Mutating a minibinder against RraB

The target is the ribonuclease E inhibitor RraB from Citromicrobium bathyomarinum.

Target sequence: MSVSDERLAAEWATDDEVLRSLASNGDQPEIVRSVDVSFIGDQHQLEALAKDFQADGFELAYWSETDAGEPWLFLKRIQKSDRATIHSMTRRCLQAAEEFGVEHDGWGCMAHNANGPIDNENPA

Starting minibinder: MRRRRLLLRLEFRGLVRVRGREVPATFRIEVDEDGRIRIYIEYPLRPGGYMLEILEIDPEDKKPRLRIWKRLR

The two are predicted to dock like this:
Amino acid sequence: MSVSDERLAAEWATDDEVLRSLASNGDQPEIVRSVDVSFIGDQHQLEALAKDFQADGFELAYWSETDAGEPWLFLKRIQKSDRATIHSMTRRCLQAAEEFGVEHDGWGCMAHNANGPIDNENPA
Amino acid sequence: MRRRRLLLRLEFRGLVRVRGREVPATFRIEVDEDGRIRIYIEYPLRPGGYMLEILEIDPEDKKPRLRIWKRLR
């Protein structure tokens, strides 16, 4: 199954909103940091997805559970937060969600500057 | 992670200014028994999904840390 161009464009547009918020808070996208991605769905499918994502450099961050009791998987990868990298990441996550029959839930990271996470500078 | 007792949990709705436009947002402020403060700001994105901004102040570091999260919902 392929992700529609419309769905991808919509998700990339909101990715750009996140990137603009990071930038307004002092983030430097060329700095590597831990980026999390999350999925919700059947436990066995999520475990298979996590194993598949190892080839892309992702590793388990943690498991959680939605209010409805659904399995909730968080994976992490050390990467930059530049637009091309985030857009490629989102495409990969959406494709995997279709392949494994699960939902791509979200992504996030900490803002970083040259001194590391923006705990060395006050948040904007 | 172990569950921590909250000394304060406050939730309310308000407005945030996003690139010149006021957008409805949900605010949550939590202070746990170790003194860590978390300020959550959640607001909708266009064309869909939600932004979640989390400002965490650790009593030992005393420096705020900003995490930004997108939900596709």

All structures and effects on binding described here are computed rather than measured.

The first round mutates the binder from R to K at position 19 and K to A at position 70. R19 forms a salt bridge with target E17, while K70 bridges to target E11 and D15, hydrogen-bonds to T14 and lies against V18 and W107. In the prediction, the variant seems to bind far less strongly than the starting design, which remains the current lead. The model cannot place it reliably. Losing the salt bridges of K70 is a likelier cause than the conservative swap at 19, though neither is tested alone.

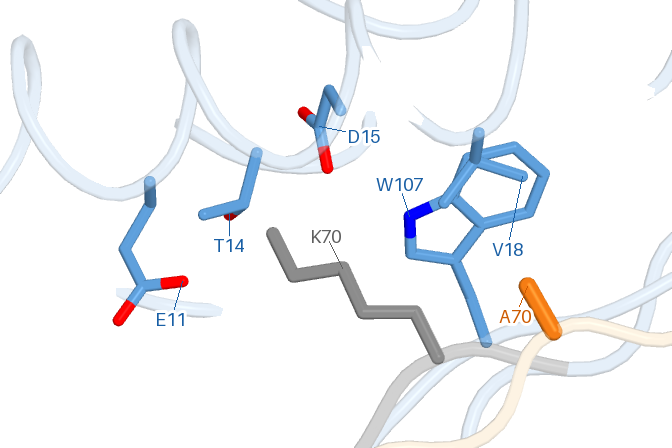
K to A at position 70 on the earlier design's pose, with the old side chain gray, the new one orange and target E11, T14 and D15 blue. Dashes in these pictures mark polar contacts in a single prediction; the text goes by what most predictions agree on, which may be fewer bonds.

Round two makes P to A at position 64 and R to S at position 67, both in the binder's fifth strand. P64 only grazes target I118, D119 and E121, and R67 rests on target M110. What the pair does is boost predicted binding, and the variant becomes the current lead. A64 gains a backbone hydrogen bond with target N120, and neighboring K63 a salt bridge with target D119, although S67 scarcely reaches M110. Replacing proline frees a backbone NH, which may help the strand pair with this target loop.

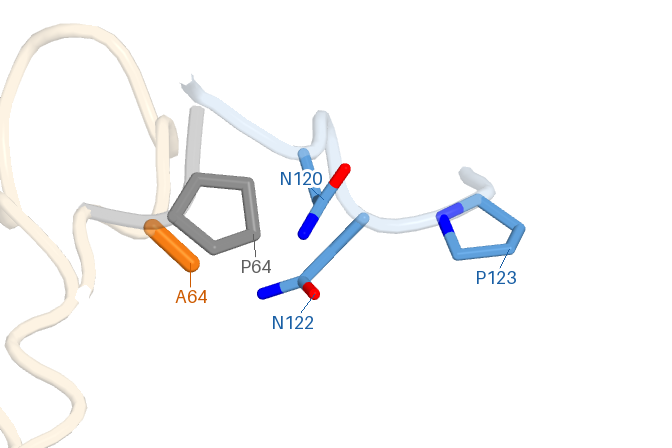
P to A at position 64, beside target N120, N122 and P123.

Round three tries I to H at position 57 and W to Y at position 69. I57 has no lasting target contact, whereas W69 covers target D36, F74, W107 and G108. By the model, the variant should bind about as well as the current lead, which is kept. Y69 retains only W107 and G108, suggesting that a smaller aromatic ring suffices.

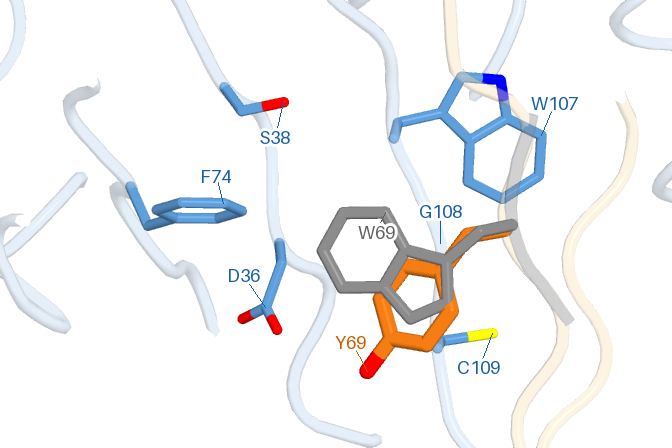
W to Y at position 69, with target D36, F74, W107 and G108.

Round four combines K to A at position 70 with R to E at position 71. K70 engages target E11 and D15, and R71 lies on target W72 and pairs with D105. Predicted binding worsens sharply, and the mutations are dropped. A70 keeps only its backbone bond to target W107, while E71 puts a negative charge beside D105. Lost attraction and new repulsion probably both count on this acidic surface.

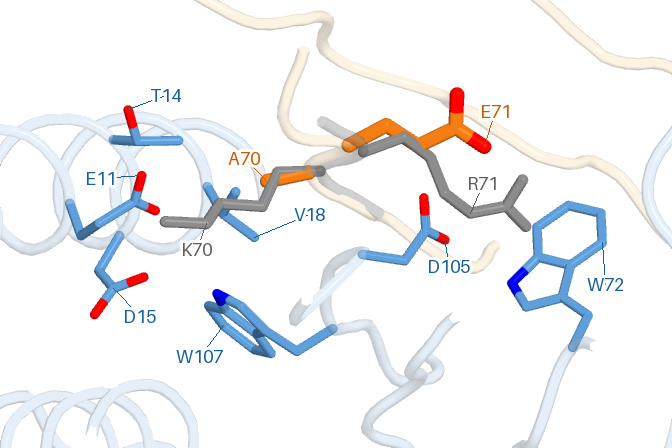
K to A at position 70 and R to E at position 71, with target E11, D15, D105 and W107.

Round five makes R to K at position 71 and R to Y at position 73. R71 pairs with target D105, and R73 touches target I40 and bridges to E70 and E103. As far as predicted binding goes, the pair is neutral, and the lead is unchanged. K71 merely brushes D105, while Y73 lies against I40 and hydrogen-bonds to E103. These salt bridges appear dispensable, unless the tyrosine compensates for them.

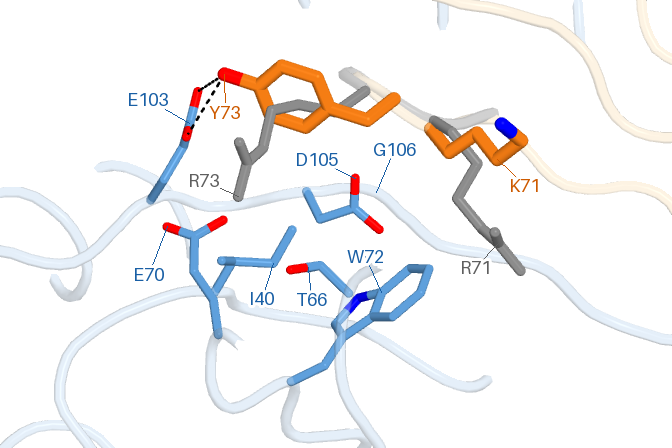
R to K at position 71 and R to Y at position 73, with target I40, E103 and D105.

Round six brings K to R at position 63 and K to V at position 70. The lysines pair with target D119 and with target E11 and D15, respectively. Upon mutation, the complex is predicted to form far less readily, so the lead stands. R63 preserves its salt bridge. V70 still contacts target T14, V18 and W107 but has none of the lysine's polar side-chain bonds, suggesting that packing alone is insufficient here.

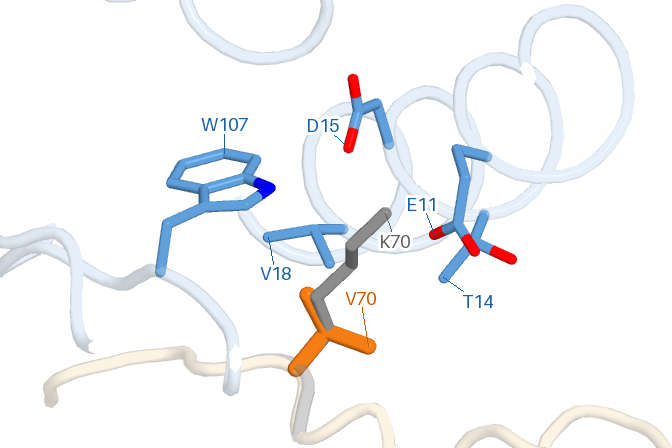
K to V at position 70, with target E11, T14, D15, V18 and W107.

Round seven tests K to S at position 62 and R to L at position 65. K62 hardly reaches target N120, and R65 lies against target M110. In the model, this variant seems to bind much less strongly than the current lead and is set aside. No dependable arrangement of the complex emerges, so contacts cannot explain the loss.

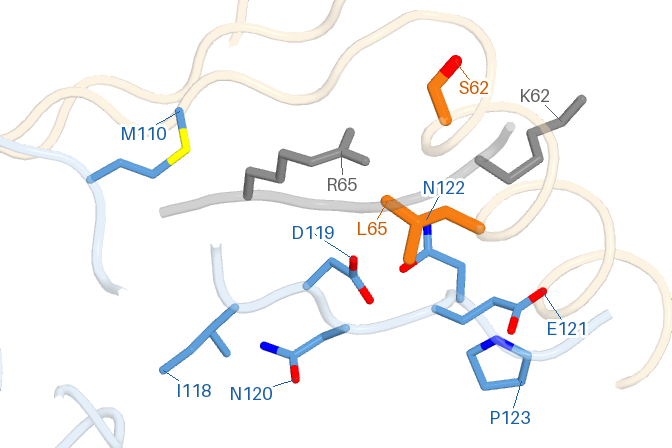
K to S at position 62 and R to L at position 65 on the earlier pose, near target M110, D119 and N120.

Round eight changes the same residues near target N120 and M110, with K to H at position 62 and R to I at position 65. What this does is greatly reduce predicted binding, and the lead stays. The binder's placement is again uncertain. Both rounds remove positive charges near an acidic target loop, which may matter, but neither separates the two positions.

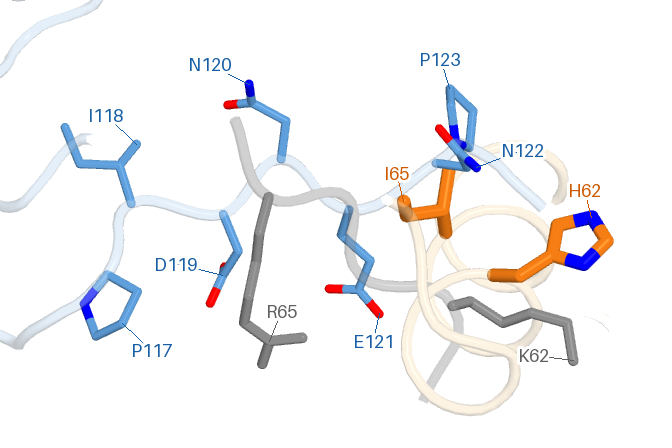
K to H at position 62 and R to I at position 65 on the earlier pose, near target D119, N120 and E121.

Round nine makes L to P at position 66 and S to V at position 67. L66 contacts target N25 and shares a backbone bond with A111, while S67 skims target C109 and M110. According to the model, the variant should bind more tightly, and it becomes the current lead. P66 keeps the leucine's contacts and adds target I118, and V67 settles against M110. Added nonpolar contact and a stiffer backbone are plausible reasons, though the credit cannot be divided.

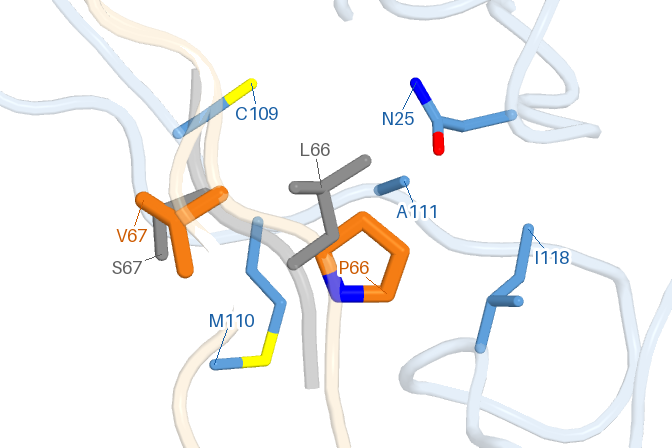
L to P at position 66 and S to V at position 67, with target N25, M110, A111 and I118.

Round ten tries R to Y at position 65 and L to M at position 72. R65 now touches target M110 and D119, and L72 pairs its backbone with target D105. Predicted binding holds, and the lead is retained. Y65 adds target P117 to the arginine's contacts, and M72 adds target E11 and H104. Extra contact does not necessarily bring a gain.

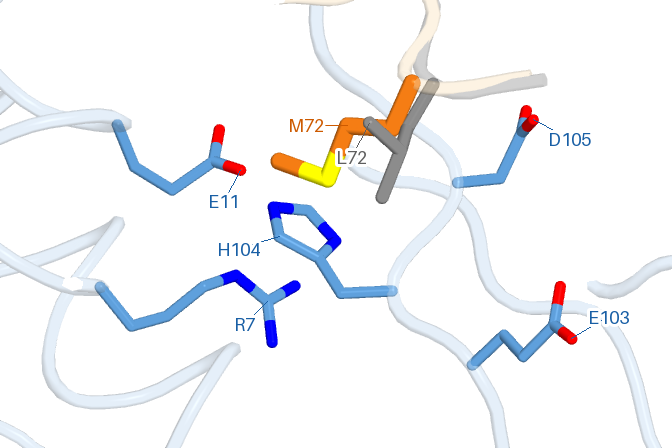
L to M at position 72, with target E11, H104 and D105.

Round eleven pairs R to F at position 65 with V to S at position 67. Both old residues lean on target M110. As far as computed binding goes, the pair is severely detrimental and is discarded. The model gives no trustworthy contacts. Since serine served at 67 in an earlier lead, suspicion falls more on phenylalanine or on the combination.

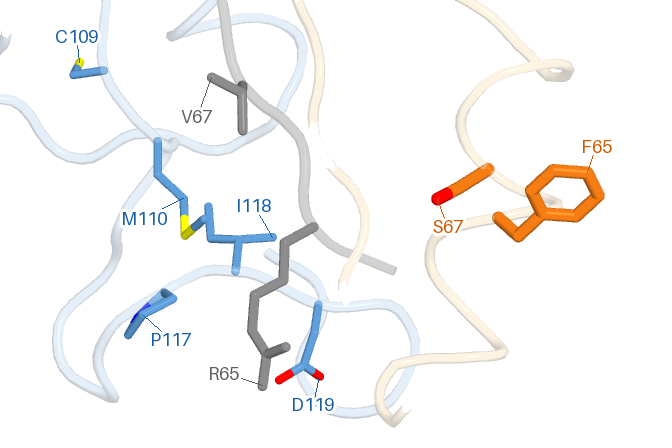
R to F at position 65 and V to S at position 67 on the earlier pose, near target M110 and D119.

Round twelve makes K to D at position 63 and R to I at position 65. In the current lead, K63 bridges to target E121, and both residues touch target D119. Upon these mutations, the complex is expected to form much less readily, and neither is kept. The bound geometry is unresolved, but an aspartate could be repelled by these acids, adding to any cost of removing R65.

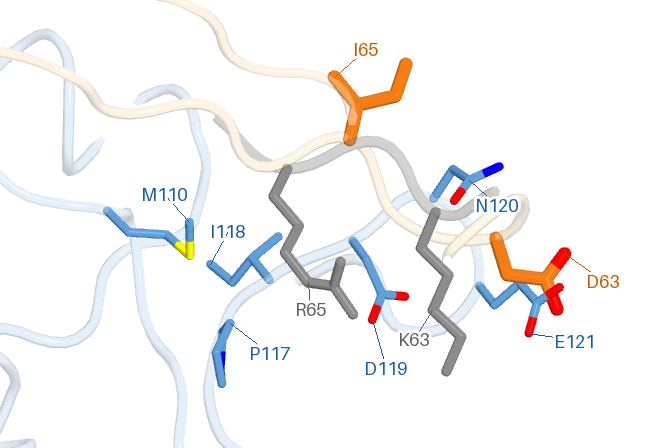
K to D at position 63 and R to I at position 65 on the earlier pose, near target M110, D119 and E121.

Round thirteen introduces Y to R at position 43 and R to F at position 65. Y43 makes no consistent target contact, while R65 meets target M110 and D119. The modelled variant seems to bind far less strongly, so the lead remains. R43 finds no steady partner either. F65 adds target P117 and I118, yet binder A64 loses a backbone hydrogen bond to target N120. The ring may disturb that loop, although R43 could also affect the binder's fold.

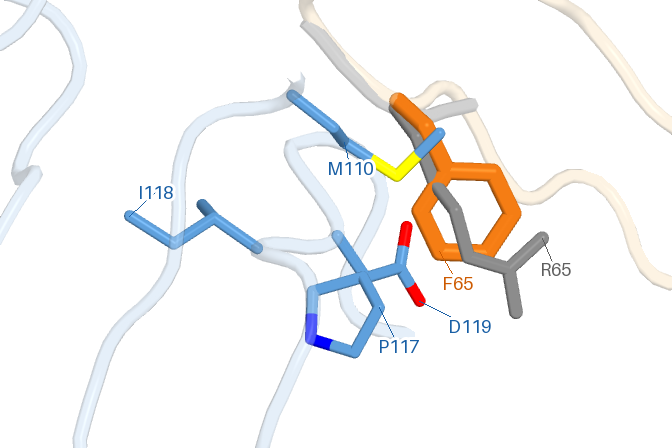
R to F at position 65, with target M110, P117, I118 and D119.

Round fourteen tests R to E at position 19 and L to E at position 72. R19 pairs with target E17 but sits near the like-charged R20, and L72 lies along target D105. What these mutations do is leave predicted binding about as it was, and they are not adopted. E19 now bridges to R20, apparently trading one ion pair for another. E72 keeps the backbone pairing despite nearby target E11.

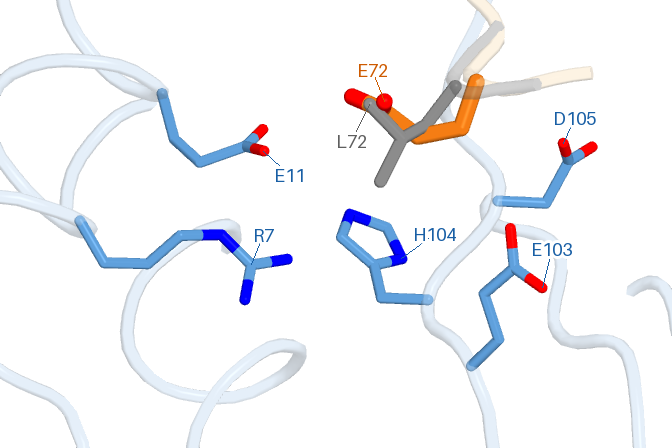
L to E at position 72, with target R7, E11 and D105.

Round fifteen combines P to A at position 47 with L to E at position 72. The old residues touch target A10 and D105, respectively. By the prediction, the variant should bind about as well as the current lead, which stays. A47 still meets A10, and E72 again bonds to D105 through its backbone, which probably explains why the side chain at 72 matters little.

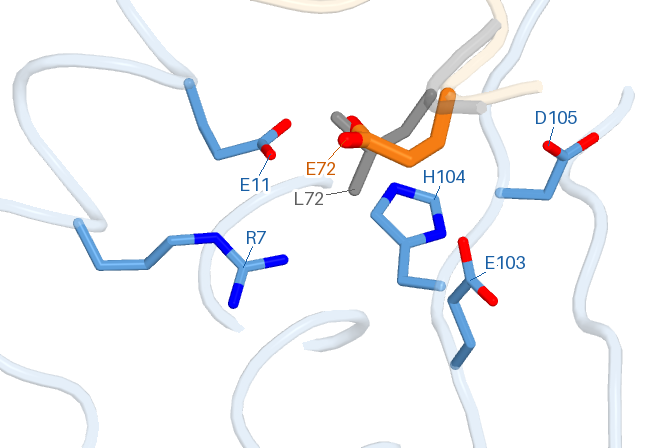
L to E at position 72, with target E11, H104 and D105.

Round sixteen makes R to M at position 65 and P to R at position 66. R65 contacts target M110 and D119, and P66 contacts target N25 and I118. Computed binding worsens greatly, and the lead is kept. M65 touches only M110, R66 hydrogen-bonds to N25 but leaves I118, and binder A64 loses a backbone bond to target N120. A looser hold on this loop is the likely reason, with either mutation possibly responsible.

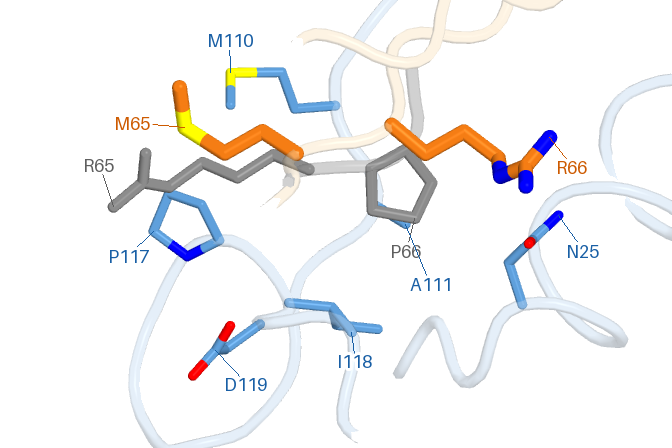
R to M at position 65 and P to R at position 66, with target N25, M110, I118 and D119.

The best design comes from round nine and is predicted to bind far better than the start. It carries P to A at position 64, L to P at position 66 and, by way of serine, R to V at position 67.

Final sequence: MRRRRLLLRLEFRGLVRVRGREVPATFRIEVDEDGRIRIYIEYPLRPGGYMLEILEIDPEDKKARPVIWKRLR

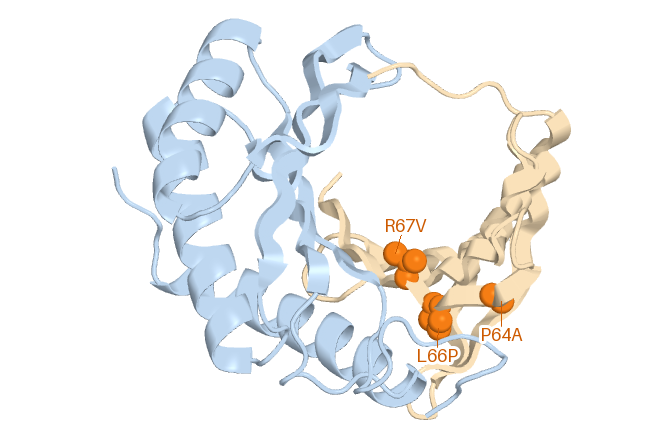
The final complex, with the target pale blue, the binder pale orange and side chains that differ from the start as orange spheres.

The predictions favor a binder strand, positions 63 to 72, whose backbone pairs with target N120, A111, C109, W107 and D105. The clearest side-chain preference is lysine at 70, facing target E11 and D15. The favored strand also has a positive residue at 63, alanine at 64, proline and valine at 66 and 67, and an aromatic ring at 69. Its I68, never varied, lies against the target helix. At 65, arginine or tyrosine is acceptable, perhaps because each combines packing surface with a polar tip near target D119. Binder positions 19, 47 and 72 appear tolerant.

The predictions argue against alanine or valine at 70 and nonpolar residues at 65, and less clearly against acids at 63 or 71. All of these were tried alongside a second mutation, so the repeated losses at 65 and 70 carry the most weight.